The target is the G domain-containing protein from Ceriporiopsis subvermispora, and the binder is a small designed protein.

Target sequence: MQQQRIVGVMGIEGAGKSSLVKLLSDDESIEIGHDLSSRSTRTCPSLPFEVDGQMVALVDTYGIDGSREESERLVVKRIETCFRTAEKEGSQRAGLLWLHDISRDGPHMITDDTVKSLADLCATPDLHRLRIVTTRWESVPQVMALESEAQLRSGSFKQLLDAGAQMERHYGTLDSGRQILSRLLKDN
Starting binder sequence: SREAILREQIAEAESVLRVYRALENGMSAAELIALGAIPYNLSPSQVRRLKRIYPELKRALREVLAQ

This is the structural model for those sequences.
Amino acid sequence: MQQQRIVGVMGIEGAGKSSLVKLLSDDESIEIGHDLSSRSTRTCPSLPFEVDGQMVALVDTYGIDGSREESERLVVKRIETCFRTAEKEGSQRAGLLWLHDISRDGPHMITDDTVKSLADLCATPDLHRLRIVTTRWESVPQVMALESEAQLRSGSFKQLLDAGAQMERHYGTLDSGRQILSRLLKDN
Amino acid sequence: SREAILREQIAEAESVLRVYRALENGMSAAELIALGAIPYNLSPSQVRRLKRIYPELKRALREVLAQ
């Protein structure tokens, strides 16, 4: 019997988490616009869907409030609770997606504690099961998005990348989302 | 090629900046929409950033052509 894989989805509020989850899971009950109140009455994981012959579910929760330092810790704790519940039902952790709107400044507060918390959440000693997923590529000229990507690699996300994370582009299509998950699952 | 990529990026930056310079010079958004010219809704800070990127792209192309 093939076990279900679970992947956590996080990022600053407005980065497109609900859109990605809805697109991949085909769950029409998910509301676009990042209103988490409608999701608070539902099961923690998304409806499962198939990627490369594997059943996958996404764990989605509140967006990180970048103005509140404790917000990230609370989001990590909520994802961990969902992971542990799903593991009791036979699911296996497969990693994390950290969504980032390419038009927005990168996070300022990534620390060694951040790296450790995310690695613990992935159940790995490093971040090789973390994907930084850049979104909203259509919202700005490509030349600006490419420059932002380079600055994120050398700056805001450098510490995550140094710990083994990889940055990937999401174009808002089913194909780009499925390929990101496919590549993540191959690293498992 | 890197030259071809830089030339495409320079062309894009020029096209977008031409729109925002027209807005700065008093052309209405409605006139620009009627001309099919507005592809994005950039903030003032994003426009400033594009104005910074543009000369950097031209410098990079000059370096490639000097090799």

Both the structures and the binding effects described here were computed, not measured.

The first variant combined p.Arg18Ala + p.Arg21Glu + p.Glu56Arg. Arg18 and Arg21 lie on the binder's first helix and Glu56 on its third, and none of the three held a steady contact with the target. The variant scored above the starting design, so all three substitutions were carried forward and it became the incumbent. The binder's new Arg56 formed a salt bridge with target Glu147, while binder Arg52 lost the one it had made to the same residue. A likely reason is charge: a positive side chain suits the neighborhood of an acidic target residue better than a negative one. The two helix 1 substitutions were not tested apart from it, so their share is unknown.

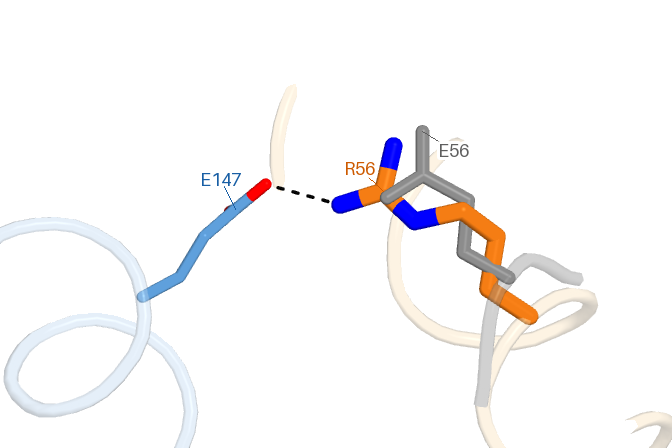
Close-up of p.Glu56Arg, with the old side chain in gray, the new one in orange and target Glu147 in blue. In every panel, a dashed line is a polar contact in that particular model; the text counts only contacts that most of the models share.

The next variant carried p.Glu12Met + p.Gln46Phe + p.Arg49Ser + p.Ile53Lys. In the incumbent, Glu12 on helix 1 lay against target Pro141 and Gln142 and hydrogen-bonded to the backbone of target Gln142 and Val143. On helix 3, Gln46 touched target Met144. Arg49 touched Met144 too, bonded to its backbone and to Ser148, and formed a salt bridge with Glu147. Ile53 rested on Met144 and Glu147. Predicted affinity fell sharply, and the incumbent stayed. The model could not place this variant reliably, so its new contacts are unknown. One plausible factor is that methionine cannot replace the hydrogen bonds of Glu12's acidic side chain, but four contact residues changed at once.

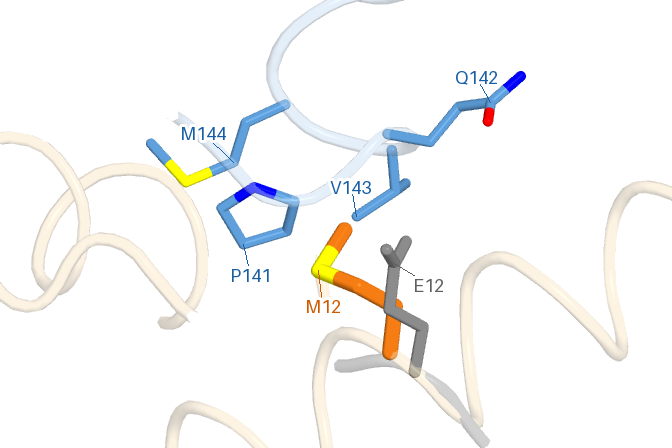
Close-up of p.Glu12Met, laid onto the earlier design's pose, with target Pro141, Gln142, Val143 and Met144.

Next came p.Glu12Ser + p.Tyr40Leu + p.Leu42Ser + p.Ile53Lys. Glu12 and Ile53 had the roles just described. Tyr40, in a loop of the binder, lay across target Ser139, Val140 and Pro141, and its loop neighbor Leu42 also touched Pro141. This variant ranked far worse than the incumbent, which was kept. Again no trustworthy arrangement emerged from which to read contacts. Losing Tyr40's aromatic ring beside a proline may have contributed, though the data do not separate it from the other three changes.

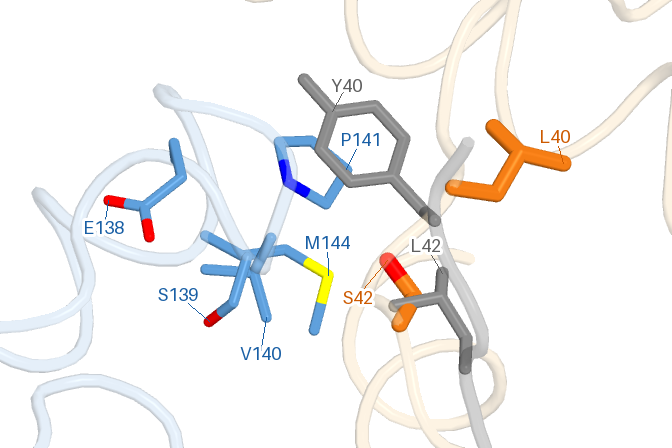
Close-up of p.Tyr40Leu and p.Leu42Ser, laid onto the earlier design's pose, with target Glu138, Ser139, Val140, Pro141 and Met144.

Another variant joined p.Gln9Val + p.Leu42Asn + p.Ile53Ser + p.Arg56Tyr. Gln9, on helix 1, touched target Val143; Leu42 met Pro141; Ile53 covered Met144 and Glu147; and Arg56 held its salt bridge to Glu147. The combination was predicted to destabilize the complex severely, and the incumbent remained. The modelled position was too uncertain to give new contacts. Two greasy side chains had become polar where the target offers proline and methionine, a probable part of the cost, but the loss of Arg56's charge cannot be ruled out.

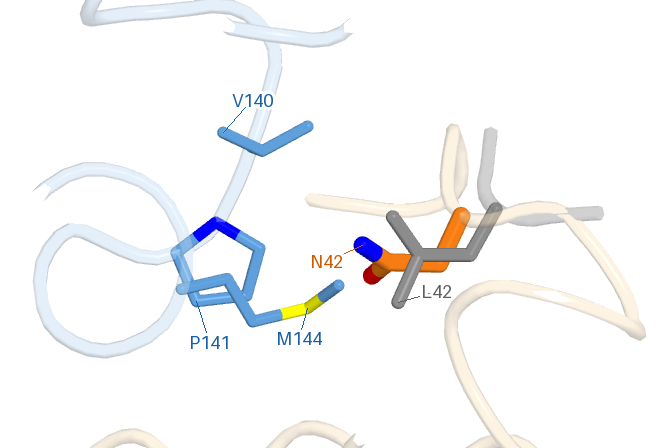
Close-up of p.Leu42Asn, laid onto the earlier design's pose, with target Val140, Pro141 and Met144.

The following variant tested p.Glu12Gln + p.Ala13Ile + p.Leu23Asn + p.Arg59Glu. Only Glu12 had steady target contacts, namely those with Pro141, Gln142 and the backbone of Gln142 and Val143. Computed binding went down, plainly but not drastically, and the incumbent held. Gln12 kept only its contact with target Pro141. Ile13 gained one with Val143 and binder Leu50 gained one with Pro141, while binder Val16 lost its own contact there. Glutamine is similar in size to glutamate but has no charge, so the acidic group itself probably mattered at position 12.

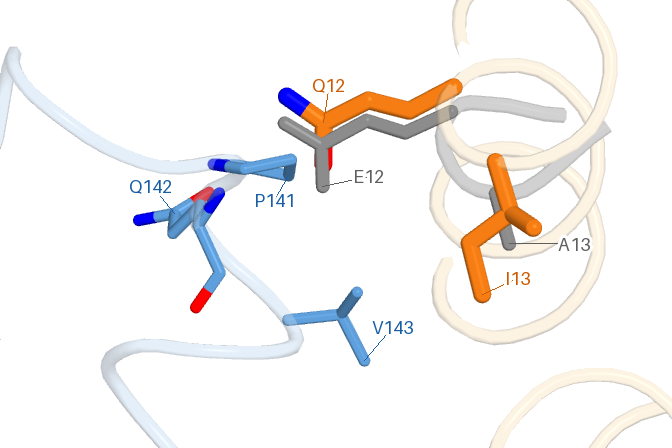
Close-up of p.Glu12Gln and p.Ala13Ile, with target Pro141, Gln142 and Val143.

Next, p.Glu12Tyr + p.Tyr40Arg + p.Arg49Tyr + p.Arg56His were introduced together. They replaced the hydrogen-bonding Glu12, the Tyr40 that covered Ser139, Val140 and Pro141, and both arginines that paired with target Glu147. The variant scored far below the incumbent, which was retained. Its placement on the target was not dependable enough to describe. Giving up two firmly positive side chains near an acidic residue may explain some of the drop, though positions 12 and 40 changed too.

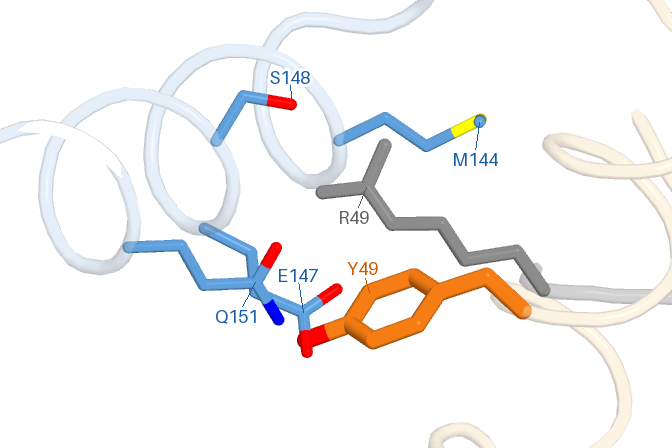
Close-up of p.Arg49Tyr, laid onto the earlier design's pose, with target Met144, Glu147, Ser148 and Gln151.

A three-substitution variant followed: p.Val16Ala + p.Ser43Thr + p.Arg49Phe. Val16, on helix 1, touched target Pro141; Ser43, in a loop, had no steady contact; Arg49 had its bonds to Met144, Glu147 and Ser148. Predicted affinity dropped a long way, leaving the incumbent in place. This time the contacts could be read. Phe49 lay on target Met144 and Glu147, Ala16 still reached Pro141, and binder Leu50 now touched Pro141 as well. Glu12, however, lost its contact with Gln142 and its bond to the backbone of Val143, and Leu42 came away from Pro141. Alanine's smaller apolar surface at position 16 is one possible reason, but nothing here isolates it.

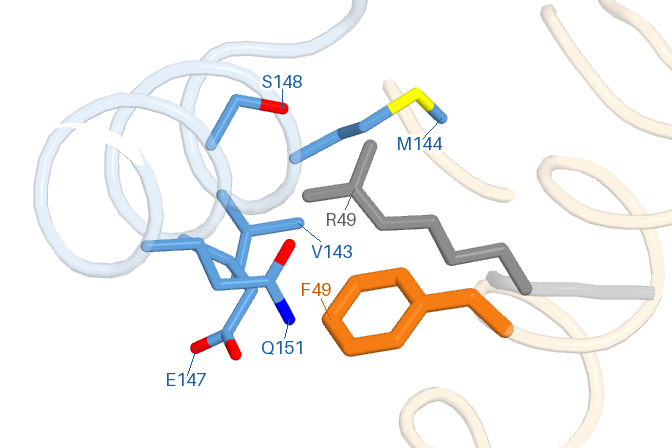
Close-up of p.Arg49Phe, with target Val143, Met144, Glu147, Ser148 and Gln151.

The next variant contained p.Tyr40Leu + p.Gln46Leu + p.Arg49Tyr + p.Arg56His. Tyr40 covered Ser139, Val140 and Pro141, Gln46 touched Met144, and the two arginines paired with target Glu147. It ranked far worse, and the incumbent was unchanged. No reliable set of new contacts could be drawn from the model. Glu12 was intact here, so changing it was not necessary for a large loss. The weakened positive charge facing Glu147 is a reasonable suspect, alongside the missing Tyr40 ring.

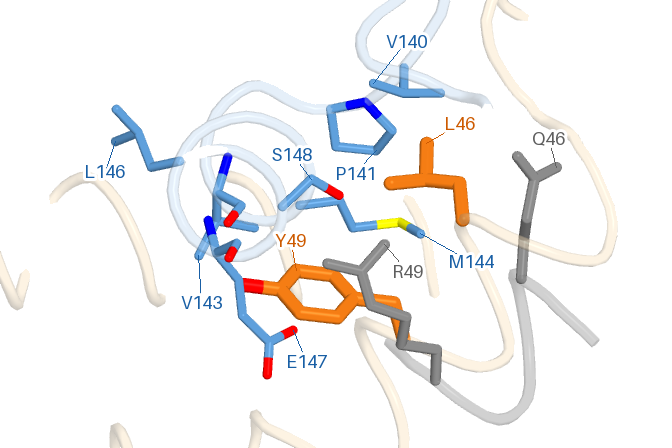
Close-up of p.Arg49Tyr and p.Gln46Leu, laid onto the earlier design's pose, with target Val140, Pro141, Val143, Met144, Leu146, Glu147 and Ser148.

Then came p.Ser15Asp + p.Val19Thr + p.Ala34Gly + p.Arg49Phe. Ser15 and Val19 on helix 1 and Ala34 on helix 2 had no steady target contact, whereas Arg49 had its hydrogen bonds and salt bridge. The variant was predicted to stabilize the complex, and all four substitutions passed into a new incumbent. Phe49 lay against target Glu147 and Gln151, and binder Glu12 added a contact with Val143. With Arg56 still supplying a positive charge to Glu147, a large aromatic side chain at 49 may have been affordable. The same p.Arg49Phe had appeared in the losing variant with p.Val16Ala and p.Ser43Thr, so its partners evidently influenced the result.

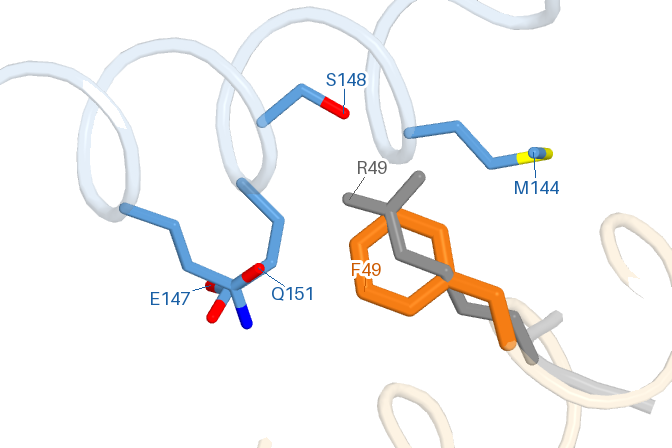
Close-up of p.Arg49Phe, with target Met144, Glu147, Ser148 and Gln151.

The next set was p.Glu8Ala + p.Leu23Gln + p.Ile33Arg + p.Pro55Gly, spread over all three helices. None of the four original residues had a steady contact with the target. Computed binding went up again, and the variant, with all four substitutions, became the incumbent. None of the new side chains touched the target either. Phe49 regained a contact with target Met144, while Leu42's hold on Pro141 loosened. These small shifts do not explain the gain, and no single substitution can be credited with it.

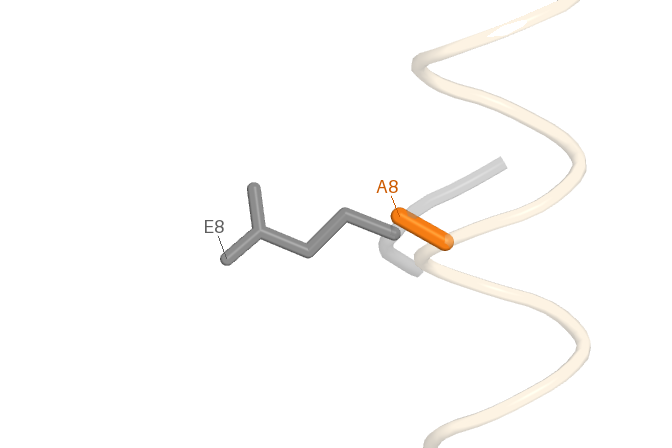
Close-up of p.Glu8Ala, where no target residue is close enough to be drawn.

Against this incumbent, the next variant placed p.Tyr40Glu + p.Gln46Leu + p.Leu50Asn + p.Arg56Lys. Tyr40 still covered Ser139, Val140 and Pro141, Gln46 touched Met144, Leu50 made only light contact with Val143 and Met144, and Arg56 paired with Glu147. The variant fell far below the incumbent, which stood. Its modelled placement was too doubtful for contacts to be listed. Lysine kept the positive charge at 56, so the loss probably owed something to the other changes, such as an acidic side chain replacing Tyr40's ring.

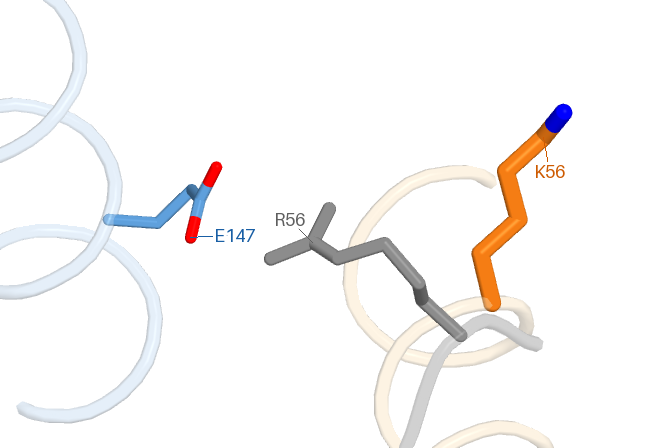
Close-up of p.Arg56Lys, laid onto the earlier design's pose, with target Glu147.

Three contact residues changed in p.Glu12Phe + p.Phe49Val + p.Arg56Ala. Glu12 now touched Pro141, Gln142 and Val143 besides bonding to the backbone of the last two; Phe49 lay on Met144, Glu147 and Gln151; Arg56 paired with Glu147. Predicted affinity collapsed, and the incumbent was kept. Where the new side chains would sit could not be settled. Neither phenylalanine at 12 nor alanine at 56 carries a charge, so both polar anchors were probably lost, while valine offered less surface at 49.

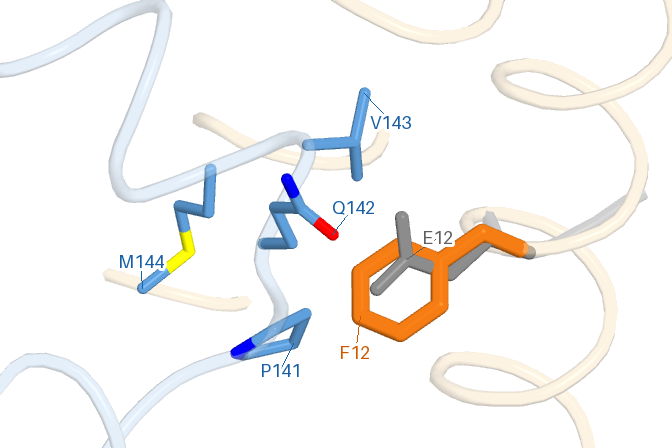
Close-up of p.Glu12Phe, laid onto the earlier design's pose, with target Pro141, Gln142, Val143 and Met144.

The following variant brought p.Glu12Arg + p.Val16Ala + p.Tyr40Ala + p.Leu50Phe. It altered the Glu12 anchor, the Val16 contact with Pro141, the Tyr40 contacts with Ser139, Val140 and Pro141, and the light touch of Leu50 on Val143 and Met144. The complex was predicted to be much less stable, so the incumbent went on unchanged. The model offered no firm view of the new interface. Reversing the charge at position 12 and trimming two side chains that met Pro141 would both be expected to hurt, but they were not tested separately.

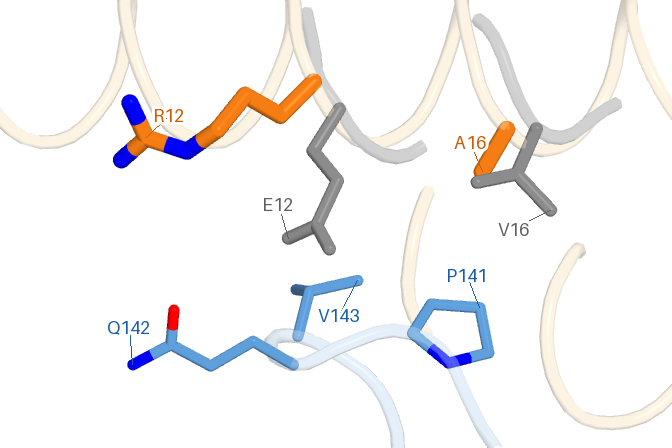
Close-up of p.Glu12Arg and p.Val16Ala, laid onto the earlier design's pose, with target Pro141, Gln142 and Val143.

Next were p.Glu12Lys + p.Ile53Val + p.Arg56Leu + p.Leu57Ile. Glu12 and Arg56 were the binder's polar anchors, Ile53 rested on Met144 and Glu147, and Leu57 only grazed Val143. This variant ranked far worse, and the incumbent survived. Its contacts could not be determined with any confidence. The swaps at 53 and 57 were mild, exchanging one apolar side chain for another, so the lost charges at 12 and 56 are the likelier cause.

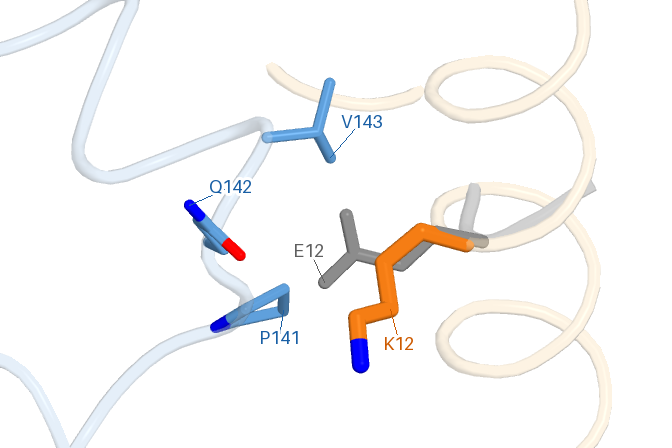
Close-up of p.Glu12Lys, laid onto the earlier design's pose, with target Pro141, Gln142 and Val143.

The next variant held p.Glu12Leu + p.Tyr40Glu + p.Leu50Gln + p.Leu57Phe. Glu12 and Tyr40 had their full sets of contacts around Pro141, while Leu50 and Leu57 touched the target only lightly. It scored far below the incumbent, which remained. Once more, the new contacts were left unresolved. Leucine at 12 is close to glutamate in size but cannot form its side-chain hydrogen bonds, and Glu40 put a charge where an aromatic ring had met proline; either could have contributed.

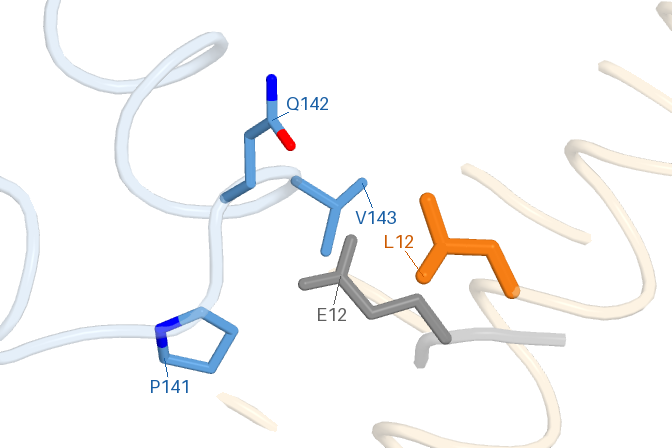
Close-up of p.Glu12Leu, laid onto the earlier design's pose, with target Pro141, Gln142 and Val143.

Another variant paired p.Glu12Asp + p.Tyr40Leu + p.Leu42Phe + p.Ile53Gln. Glu12 and Tyr40 had the contacts already described, Leu42 lightly touched Pro141 and Met144, and Ile53 covered Met144 and Glu147. Computed binding went down steeply, and the incumbent was not replaced. No secure contacts could be assigned. Aspartate keeps the negative charge but is shorter, so charge alone may not be enough at position 12, although the changes at 40 and 53 could also account for the fall.

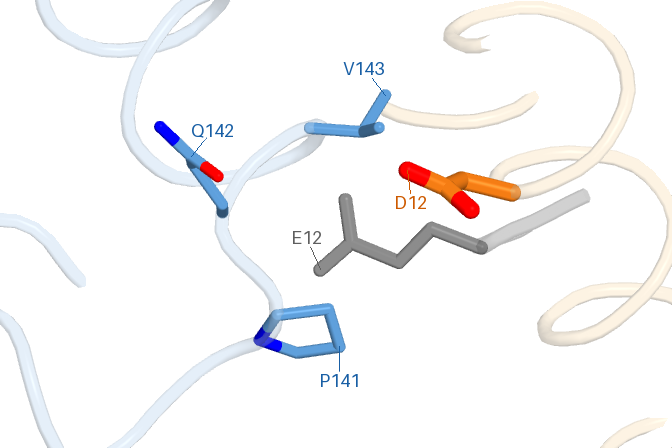
Close-up of p.Glu12Asp, with target Pro141, Gln142 and Val143.

The overall best was therefore the variant that added p.Glu8Ala + p.Leu23Gln + p.Ile33Arg + p.Pro55Gly to the two earlier sets of gains. It ranked far better than the starting design, and its interface was modelled with confidence.

Final binder sequence: SREAILRAQIAEAEDVLATYEAQENGMSAAELRGLGAIPYNLSPSQVRFLKRIYGRLKRALREVLAQ

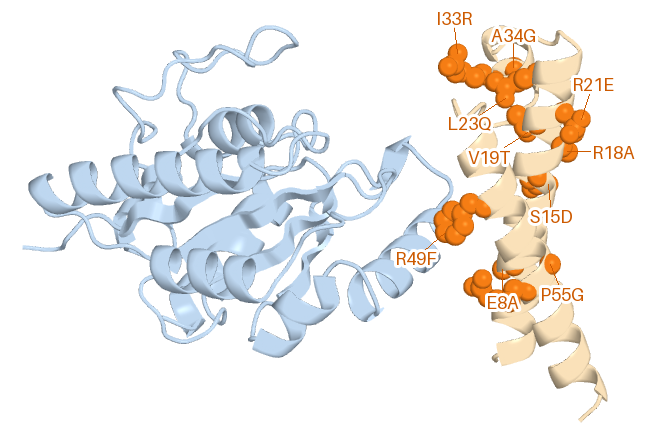
The whole final complex, with the target in pale blue, the binder in pale orange and the side chains that differ from the start as orange spheres.

Taken together, the predictions favored a binder that grips target residues 139 to 151 with a few polar anchors set among apolar contacts. Position 12 called for glutamate, which met Pro141, Gln142 and Val143 and bonded to the backbone of the last two. All nine replacements tried there lost, always in company; glutamine, whose partners had no steady contacts of their own, lost least. Position 40 favored tyrosine against Ser139, Val140 and Pro141, since variants with leucine, alanine, arginine or glutamate there all ranked far worse. Position 56 favored arginine facing Glu147. Lysine also appeared in a losing set, so positive charge may not be the whole requirement.

Position 49 accepted either arginine or phenylalanine, the latter doing well beside Arg56, while serine, tyrosine and valine appeared only in losing combinations. Position 53 favored isoleucine over Met144 and Glu147, and polar or charged replacements there look risky. Valine at 16 and glutamine at 9 and 46 were also best left alone, on thinner evidence. Both gains after the first came largely or wholly from changes at positions without steady target contact, which suggests leaving the central contacts in place and exploring around them. Because substitutions were always tested in groups, each of these preferences is a lead to test one change at a time.